Biochemist: The target is bacterial ribose 5-phosphate isomerase B: MIVLGSDHGGFELKEAIMKHLKEQGKEFIDVGCYNTDSVDYPIIAKKLCSKITSKEAEIGILCCGTGIGMSMVANKIRGIRAACCSDTFSARLTRMHNNANVLCLGGRVLGIGLALDLVDNFLNAEFEGGRHQRRVDMFED

The starting nanobody, numbered sequentially along its chain, is: DVQLQASGGGSVQAGGSLRLSCVASQNLSNFATLGWYRQVPGSQRERVALIADDDILYAGSVEGRFTISRDNAKNSIYLQMNNLKPEDSAVYYCRAANKPEYWGQGTQVTVSS

A model of the two together, with the target as the first chain:
Amino acid sequence: MIVLGSDHGGFELKEAIMKHLKEQGKEFIDVGCYNTDSVDYPIIAKKLCSKITSKEAEIGILCCGTGIGMSMVANKIRGIRAACCSDTFSARLTRMHNNANVLCLGGRVLGIGLALDLVDNFLNAEFEGGRHQRRVDMFED
Amino acid sequence: DVQLQASGGGSVQAGGSLRLSCVASQNLSNFATLGWYRQVPGSQRERVALIADDDILYAGSVEGRFTISRDNAKNSIYLQMNNLKPEDSAVYYCRAANKPEYWGQGTQVTVSS
Repeated sequence: MIVLGSDHGGFELKEAIMKHLKEQGKEFIDVGCYNTDSVDYPIIAKKLCSKITSKEAEIGILCCGTGIGMSMVANKIRGIRAACCSDTFSARLTRMHNNANVLCLGGRVLGIGLALDLVDNFLNAEFEGGRHQRRVDMFED
Repeated sequence: DVQLQASGGGSVQAGGSLRLSCVASQNLSNFATLGWYRQVPGSQRERVALIADDDILYAGSVEGRFTISRDNAKNSIYLQMNNLKPEDSAVYYCRAANKPEYWGQGTQVTVSS
């Protein structure tokens, strides 16, 4: 199960991503926001991450203006490994090497076409384990 | 499928010792990390000790008192717990991981003052 969230700055990008996922026959949960009215992005990030820590979802996509604030909030939550990416190489490798479970995207940074490519590279990659498992298990005390 | 069988928990007075054991259904070399975690009701599991190849990490609260070890011939992971304190009371879980992670069923440790 995939979970998505955005603030107002990432709302249009999140809607485009959900359309893209629906066309691929993928299921997802949308935790908001649901329109362009201003919202506090930390509330959305925490709501999305709670779906992952509760095991209701396995992987998340957070959108805001830059994606950076979303990643900062998400990474304060135990069990969350969030990556703010602006290129497909990083989006793929953060799954493969960092076992990232949240992708953060900037709606004011990315064009929709590139953002959909990041989503596809992130979702289609698999964690490699091995030395990467060793390092990831050192992230949290 | 991998199974981890944890044992060795029990009740002990403060200052006492316990040795936890965890038997894996596969060779321990199949895993990138081996560890012990603990959980009190209402809290998230916390890492107590981790073996990552030649590196061993301990939680600060147990360093110098607890020792993690492995016996590859017996597919077993151990946690020697010395000078136990009431705050060490928890359910202890062994973990072995290399995408995915596997958990033991837990063993209760209760330390009375």

All structures and binding effects here are computed predictions, not laboratory measurements.

What does N to D at position 98, in the binder's CDR3, do?

Structural biologist: Predicted affinity is about the same. Aspartate keeps asparagine's hydrogen bond to the backbone of target G130 and adds contact with G129, to no clear benefit. The starting design remains the running best.

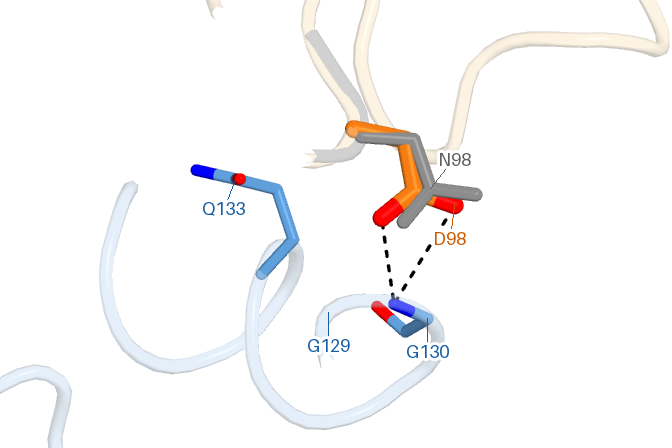
N to D at position 98 near target G129, G130 and Q133, with the old side chain gray, the new orange and the target blue. The close-ups each come from a single predicted structure, whose polar contacts are dashed; a bond that most other predictions lack is treated as absent in the text.

Biochemist: What about T to F at position 33 with A to L at position 52?

Structural biologist: That candidate ranks far lower. Binder T33 in CDR1 hydrogen-bonds to target D137, and both it and CDR2's A52 rest against target R134. The variant cannot be placed reliably. Lost hydrogen bonding or crowding could be responsible, but neither substitution is isolated.

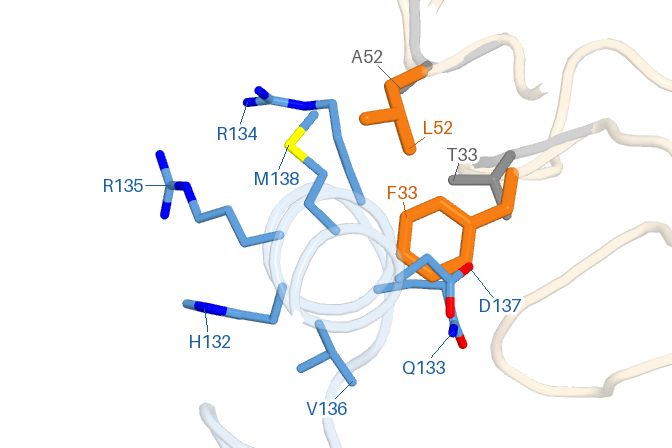
T to F at position 33 and A to L at position 52, overlaid on the earlier pose near target R134 and D137.

Biochemist: And D to G at position 53 with N to D at position 98?

Structural biologist: The pair is predicted to boost binding and becomes the running best. In CDR2, D53 formed a salt bridge with target R134, which glycine only grazes. Binder D98 again touches target G129 and bonds to G130. Since that substitution was neutral alone, glycine probably matters, perhaps by relaxing the loop enough to outweigh the lost bridge.

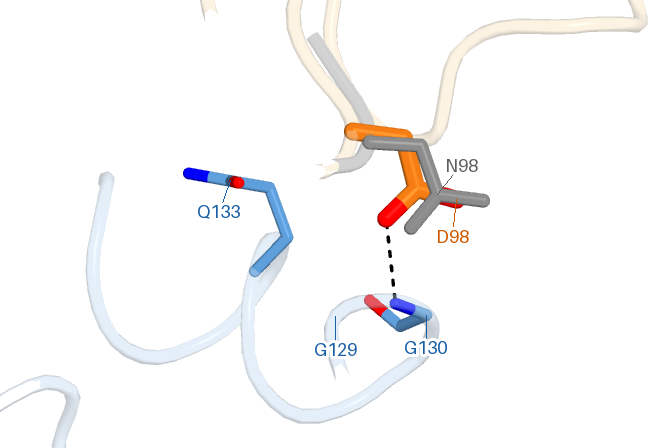
N to D at position 98 near target G129, G130 and Q133.

Biochemist: With both carried forward, how does D to T at position 98 fare?

Structural biologist: Predicted affinity is much lower. Aspartate's contacts with target G129 and G130 give way to an uncertain binding mode. Threonine branches close to the backbone, which may fit poorly against these glycines.

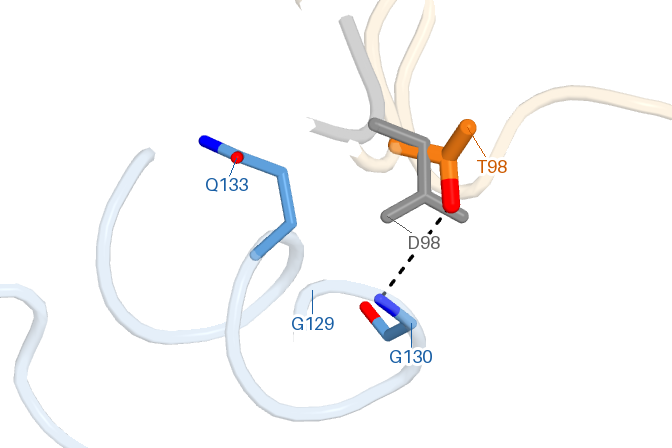
D to T at position 98 near target G129, G130 and Q133.

Biochemist: What happens with D to R at position 55, in CDR2?

Structural biologist: It ranks lower. Arginine lies against target M138, which aspartate only brushed, and binder T33 gains contact with target Q133. These added contacts don't explain the decline.

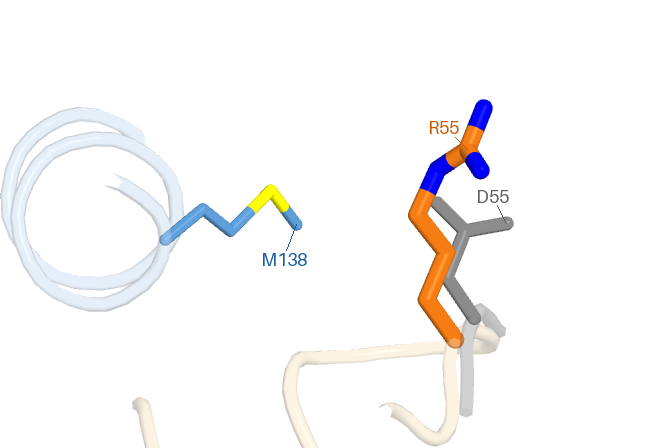
D to R at position 55 near target M138.

Biochemist: And R to L at position 95, in CDR3?

Structural biologist: This is predicted to diminish binding sharply. Binder R95 forms a salt bridge with target D137, and with leucine no dependable complex emerges. A hydrocarbon side chain cannot balance that carboxylate, so the charge pairing looks important.

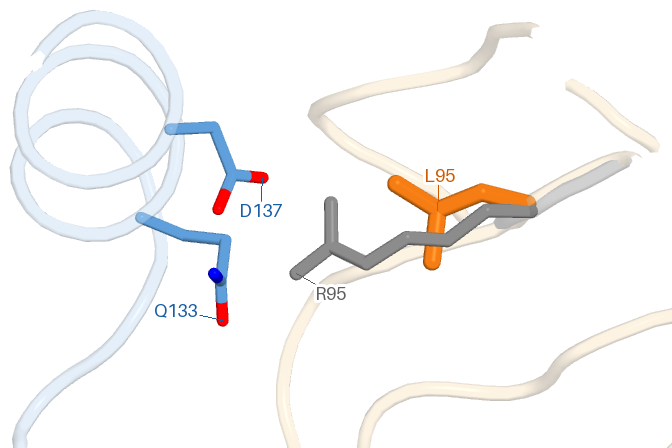
R to L at position 95, overlaid on the earlier pose near target Q133 and D137.

Biochemist: How about A to R at position 52 with A to L at position 97?

Structural biologist: The candidate ranks far lower. Binder A52 sits against target R134, and CDR3's A97 against target Q133. With both enlarged, the binder's placement is unresolved. Either could crowd the interface, and the new arginine might repel target R134.

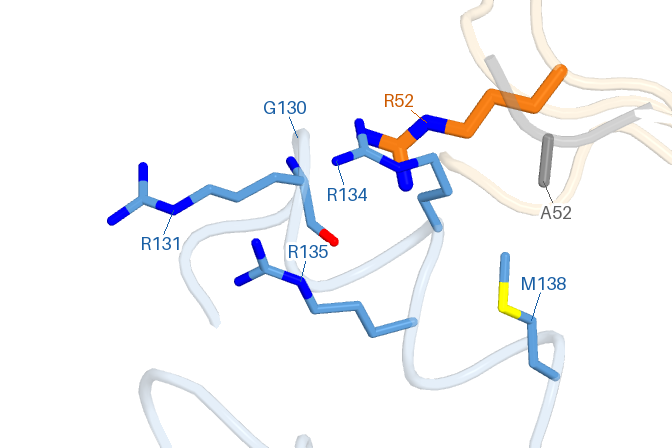
A to R at position 52, overlaid on the earlier pose near target R131, R134 and R135.

Biochemist: What does K to H at position 99 do?

Structural biologist: Predicted affinity is lower. This CDR3 lysine runs along target F127, E128 and G129 and hydrogen-bonds to the F127 backbone. Of those interactions, histidine keeps only the packing against F127, though its own backbone still bonds to target Q133. The shorter ring probably lacks lysine's reach.

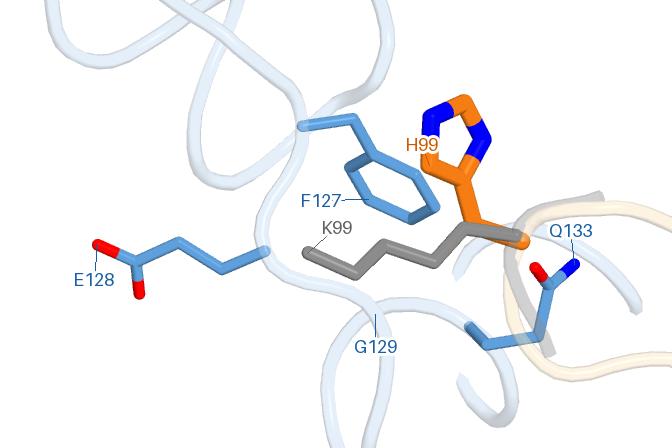
K to H at position 99 near target F127, E128, G129 and Q133.

Biochemist: And L to N at position 50 with D to N at position 98?

Structural biologist: Together they rank much lower. CDR2's L50 leaned on target D137 and binder D98 bonded to target G130, but the variant has no trustworthy fit. Asparagine at 98 was tolerated in the starting design, so I suspect the loss of leucine's packing.

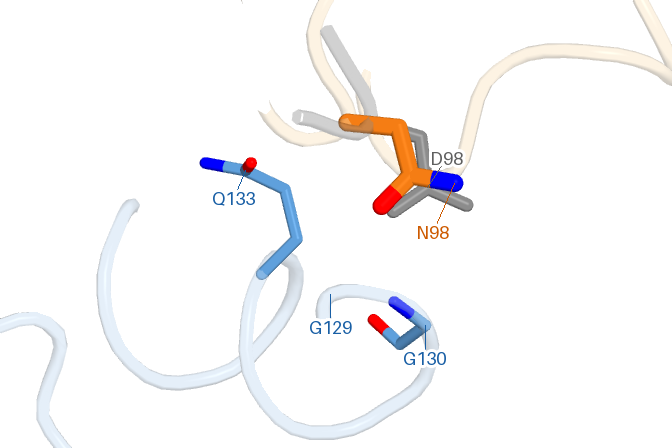
D to N at position 98, overlaid on the earlier pose near target G129 and G130.

Biochemist: What about A to H at position 97 with D to Y at position 98?

Structural biologist: They are predicted to diminish binding greatly. The smaller originals nestle against target Q133, G129 and G130, whereas the new contacts cannot be assigned. Adjacent rings may be too bulky for such a close approach.

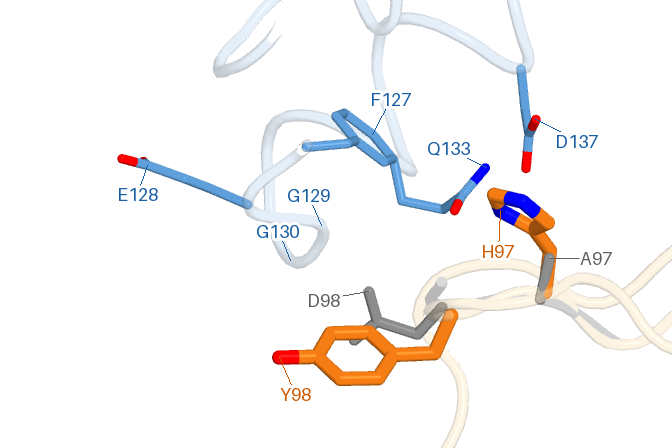
A to H at position 97 and D to Y at position 98, overlaid on the earlier pose near target G129, G130 and Q133.

Biochemist: How does A to L at position 32, in CDR1, compare?

Structural biologist: It ranks far lower. Alanine tucks against target G130 and Q133, and leucine leaves the docking uncertain. Space there seems limited.

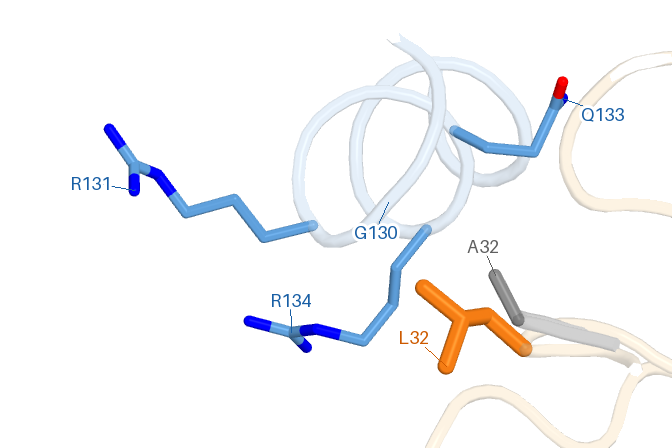
A to L at position 32 near target G130 and Q133.

Biochemist: And T to I at position 33 with A to Y at position 52?

Structural biologist: Predicted affinity is much lower, and no convincing arrangement appears. Isoleucine lacks threonine's hydroxyl for bonding to target D137, while tyrosine puts a large ring where alanine met target R134. Either could account for it.

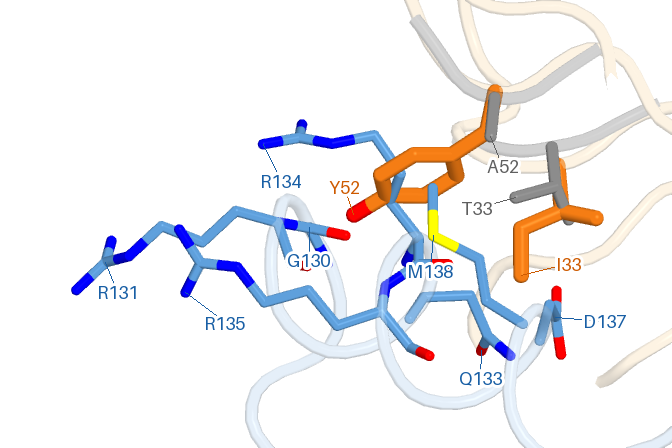
T to I at position 33 and A to Y at position 52, overlaid on the earlier pose near target R134 and D137.

Biochemist: What of T to S at position 33 with L to H at position 50?

Structural biologist: This pair also ranks far lower. Both original residues press on target D137, and the variant's orientation is unclear. Serine retains a hydroxyl, so the missing piece may be nonpolar packing from threonine's methyl, from leucine, or both.

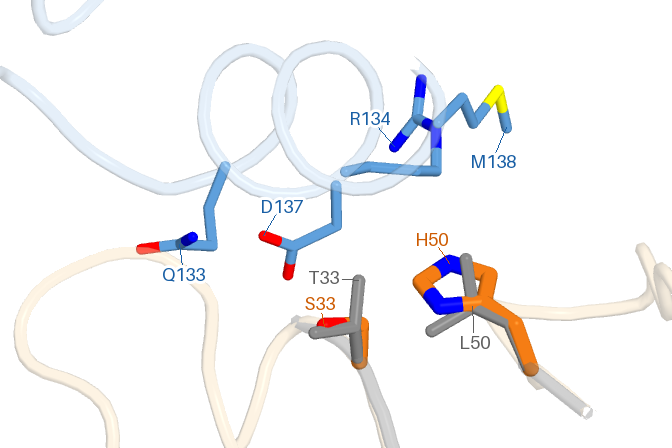
T to S at position 33 and L to H at position 50, overlaid on the earlier pose near target R134 and D137.

Biochemist: What happens with P to R at position 100, in CDR3?

Structural biologist: It ranks higher and becomes the running best. Neither residue touches the target consistently. Binder T33 gains contact with target Q133, while binder K99 loses its hydrogen bond to target F127 and its packing with F127 and G129. The contacts don't explain the gain, though removing proline may let the loop settle differently.

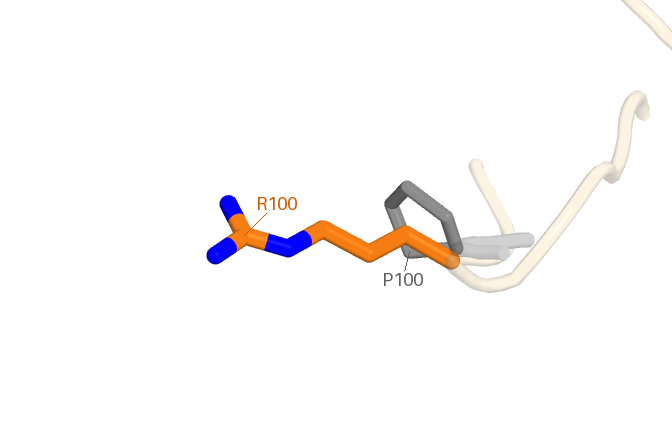
P to R at position 100, with no target residue near enough to draw.

Biochemist: Keeping that arginine, what about G to F at position 53?

Structural biologist: Predicted affinity is far lower. Where glycine skimmed target R134, phenylalanine contacts G130, R131 and R134. Binder D55 gains a salt bridge to target R134, and binder K99 touches target F127 again, but framework R47 loses its bridge to target D141. The ring may shift the binder at that bridge's expense.

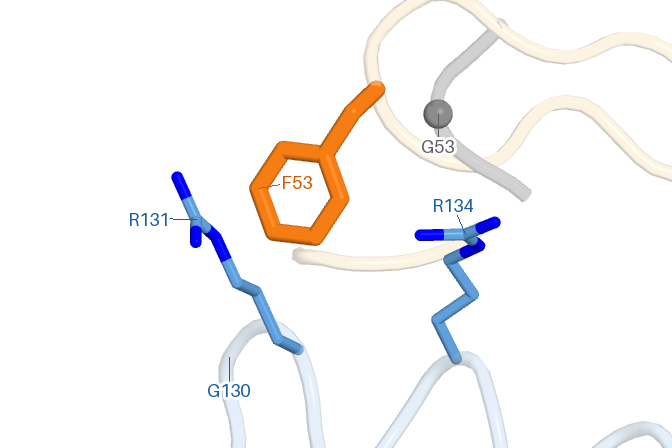
G to F at position 53 near target G130, R131 and R134.

Biochemist: And A to Q at position 52 with D to N at position 98?

Structural biologist: The combination is predicted to diminish binding severely. Alanine met target R134 and aspartate bonded to target G130, but the new complex is too uncertain to read. Crowding at 52 would fit the other enlargements there, although none comes alone.

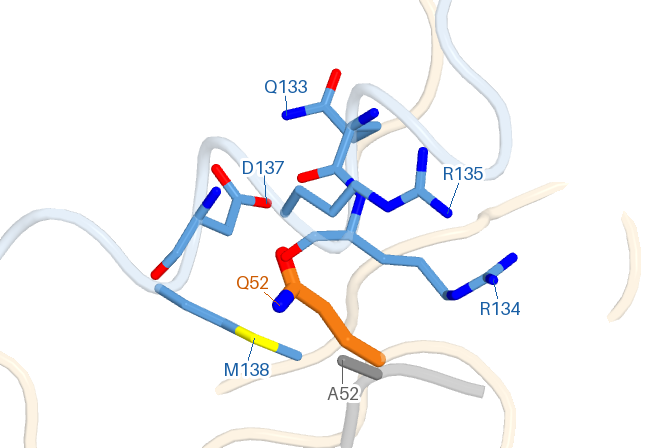
A to Q at position 52, overlaid on the earlier pose near target R134 and D137.

Biochemist: How does A to Q at position 32 fare?

Structural biologist: It ranks lower. Glutamine touches target G130 and Q133 just as alanine does, so the contacts offer no explanation. Its flexible chain may tolerate a tight space better than branched leucine, yet less well than a methyl group.

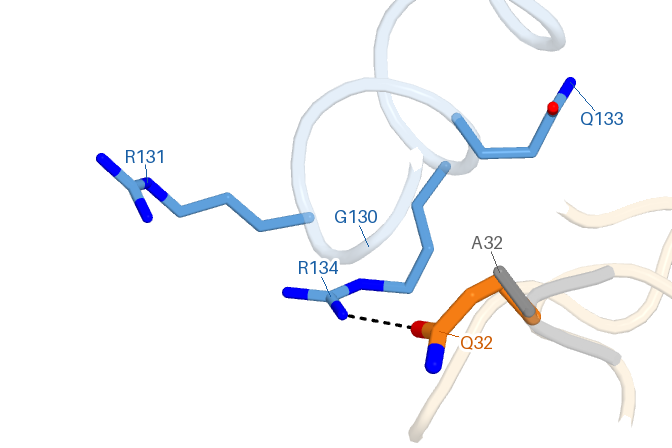
A to Q at position 32 near target G130 and Q133.

Biochemist: And D to Q at position 98?

Structural biologist: Predicted affinity is lower. Aspartate now only bonds to the backbone of target G130; glutamine keeps that bond and adds contact with G129. Its extra length may be awkward here.

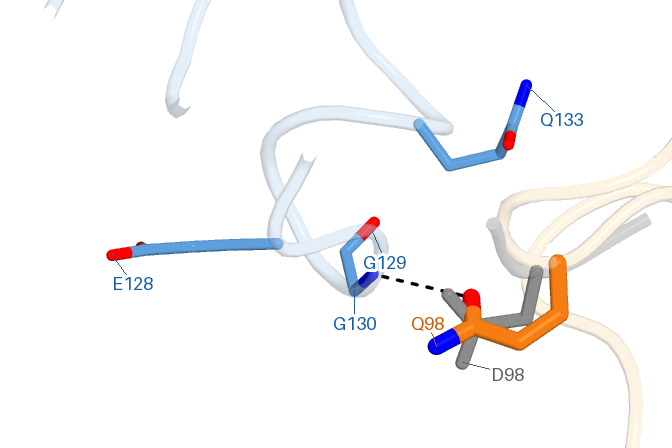
D to Q at position 98 near target G129 and G130.

Biochemist: Which design is best overall?

Structural biologist: It carries D to G at position 53, N to D at position 98 and P to R at position 100. It ranks far higher than the start, with moderate confidence in its predicted interface. Its sequence is: DVQLQASGGGSVQAGGSLRLSCVASQNLSNFATLGWYRQVPGSQRERVALIAGDDILYAGSVEGRFTISRDNAKNSIYLQMNNLKPEDSAVYYCRAADKREYWGQGTQVTVSS

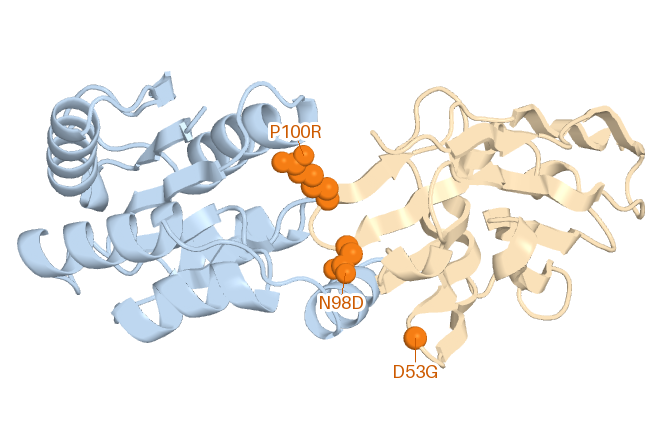
The final complex, with the target pale blue, the binder pale orange and side chains differing from the start as orange spheres.

Biochemist: What does this target want from a binder?

Structural biologist: The predictions favor a close fit along the target helix bearing Q133, R134, D137 and M138. Target D137 takes a salt bridge from binder R95, a hydrogen bond from T33 and packing from L50. Binder R47 pairs with target D141 and bonds to nearby backbone, while binder L57 and Q44 meet target M138 and R78, respectively.

On the binder, they favor alanine at 32, glycine at 53, a short polar residue such as aspartate at 98, lysine over histidine at 99 and arginine over proline at 100. Alanines at 52 and 97 also look preferable, though that evidence, as for 33 and 50, comes only from paired substitutions. They disfavor bulk at the small positions, threonine at 98, arginine at 55 and losing the positive partners of target D137 and D141, and extra contacts alone do not mean higher predicted affinity.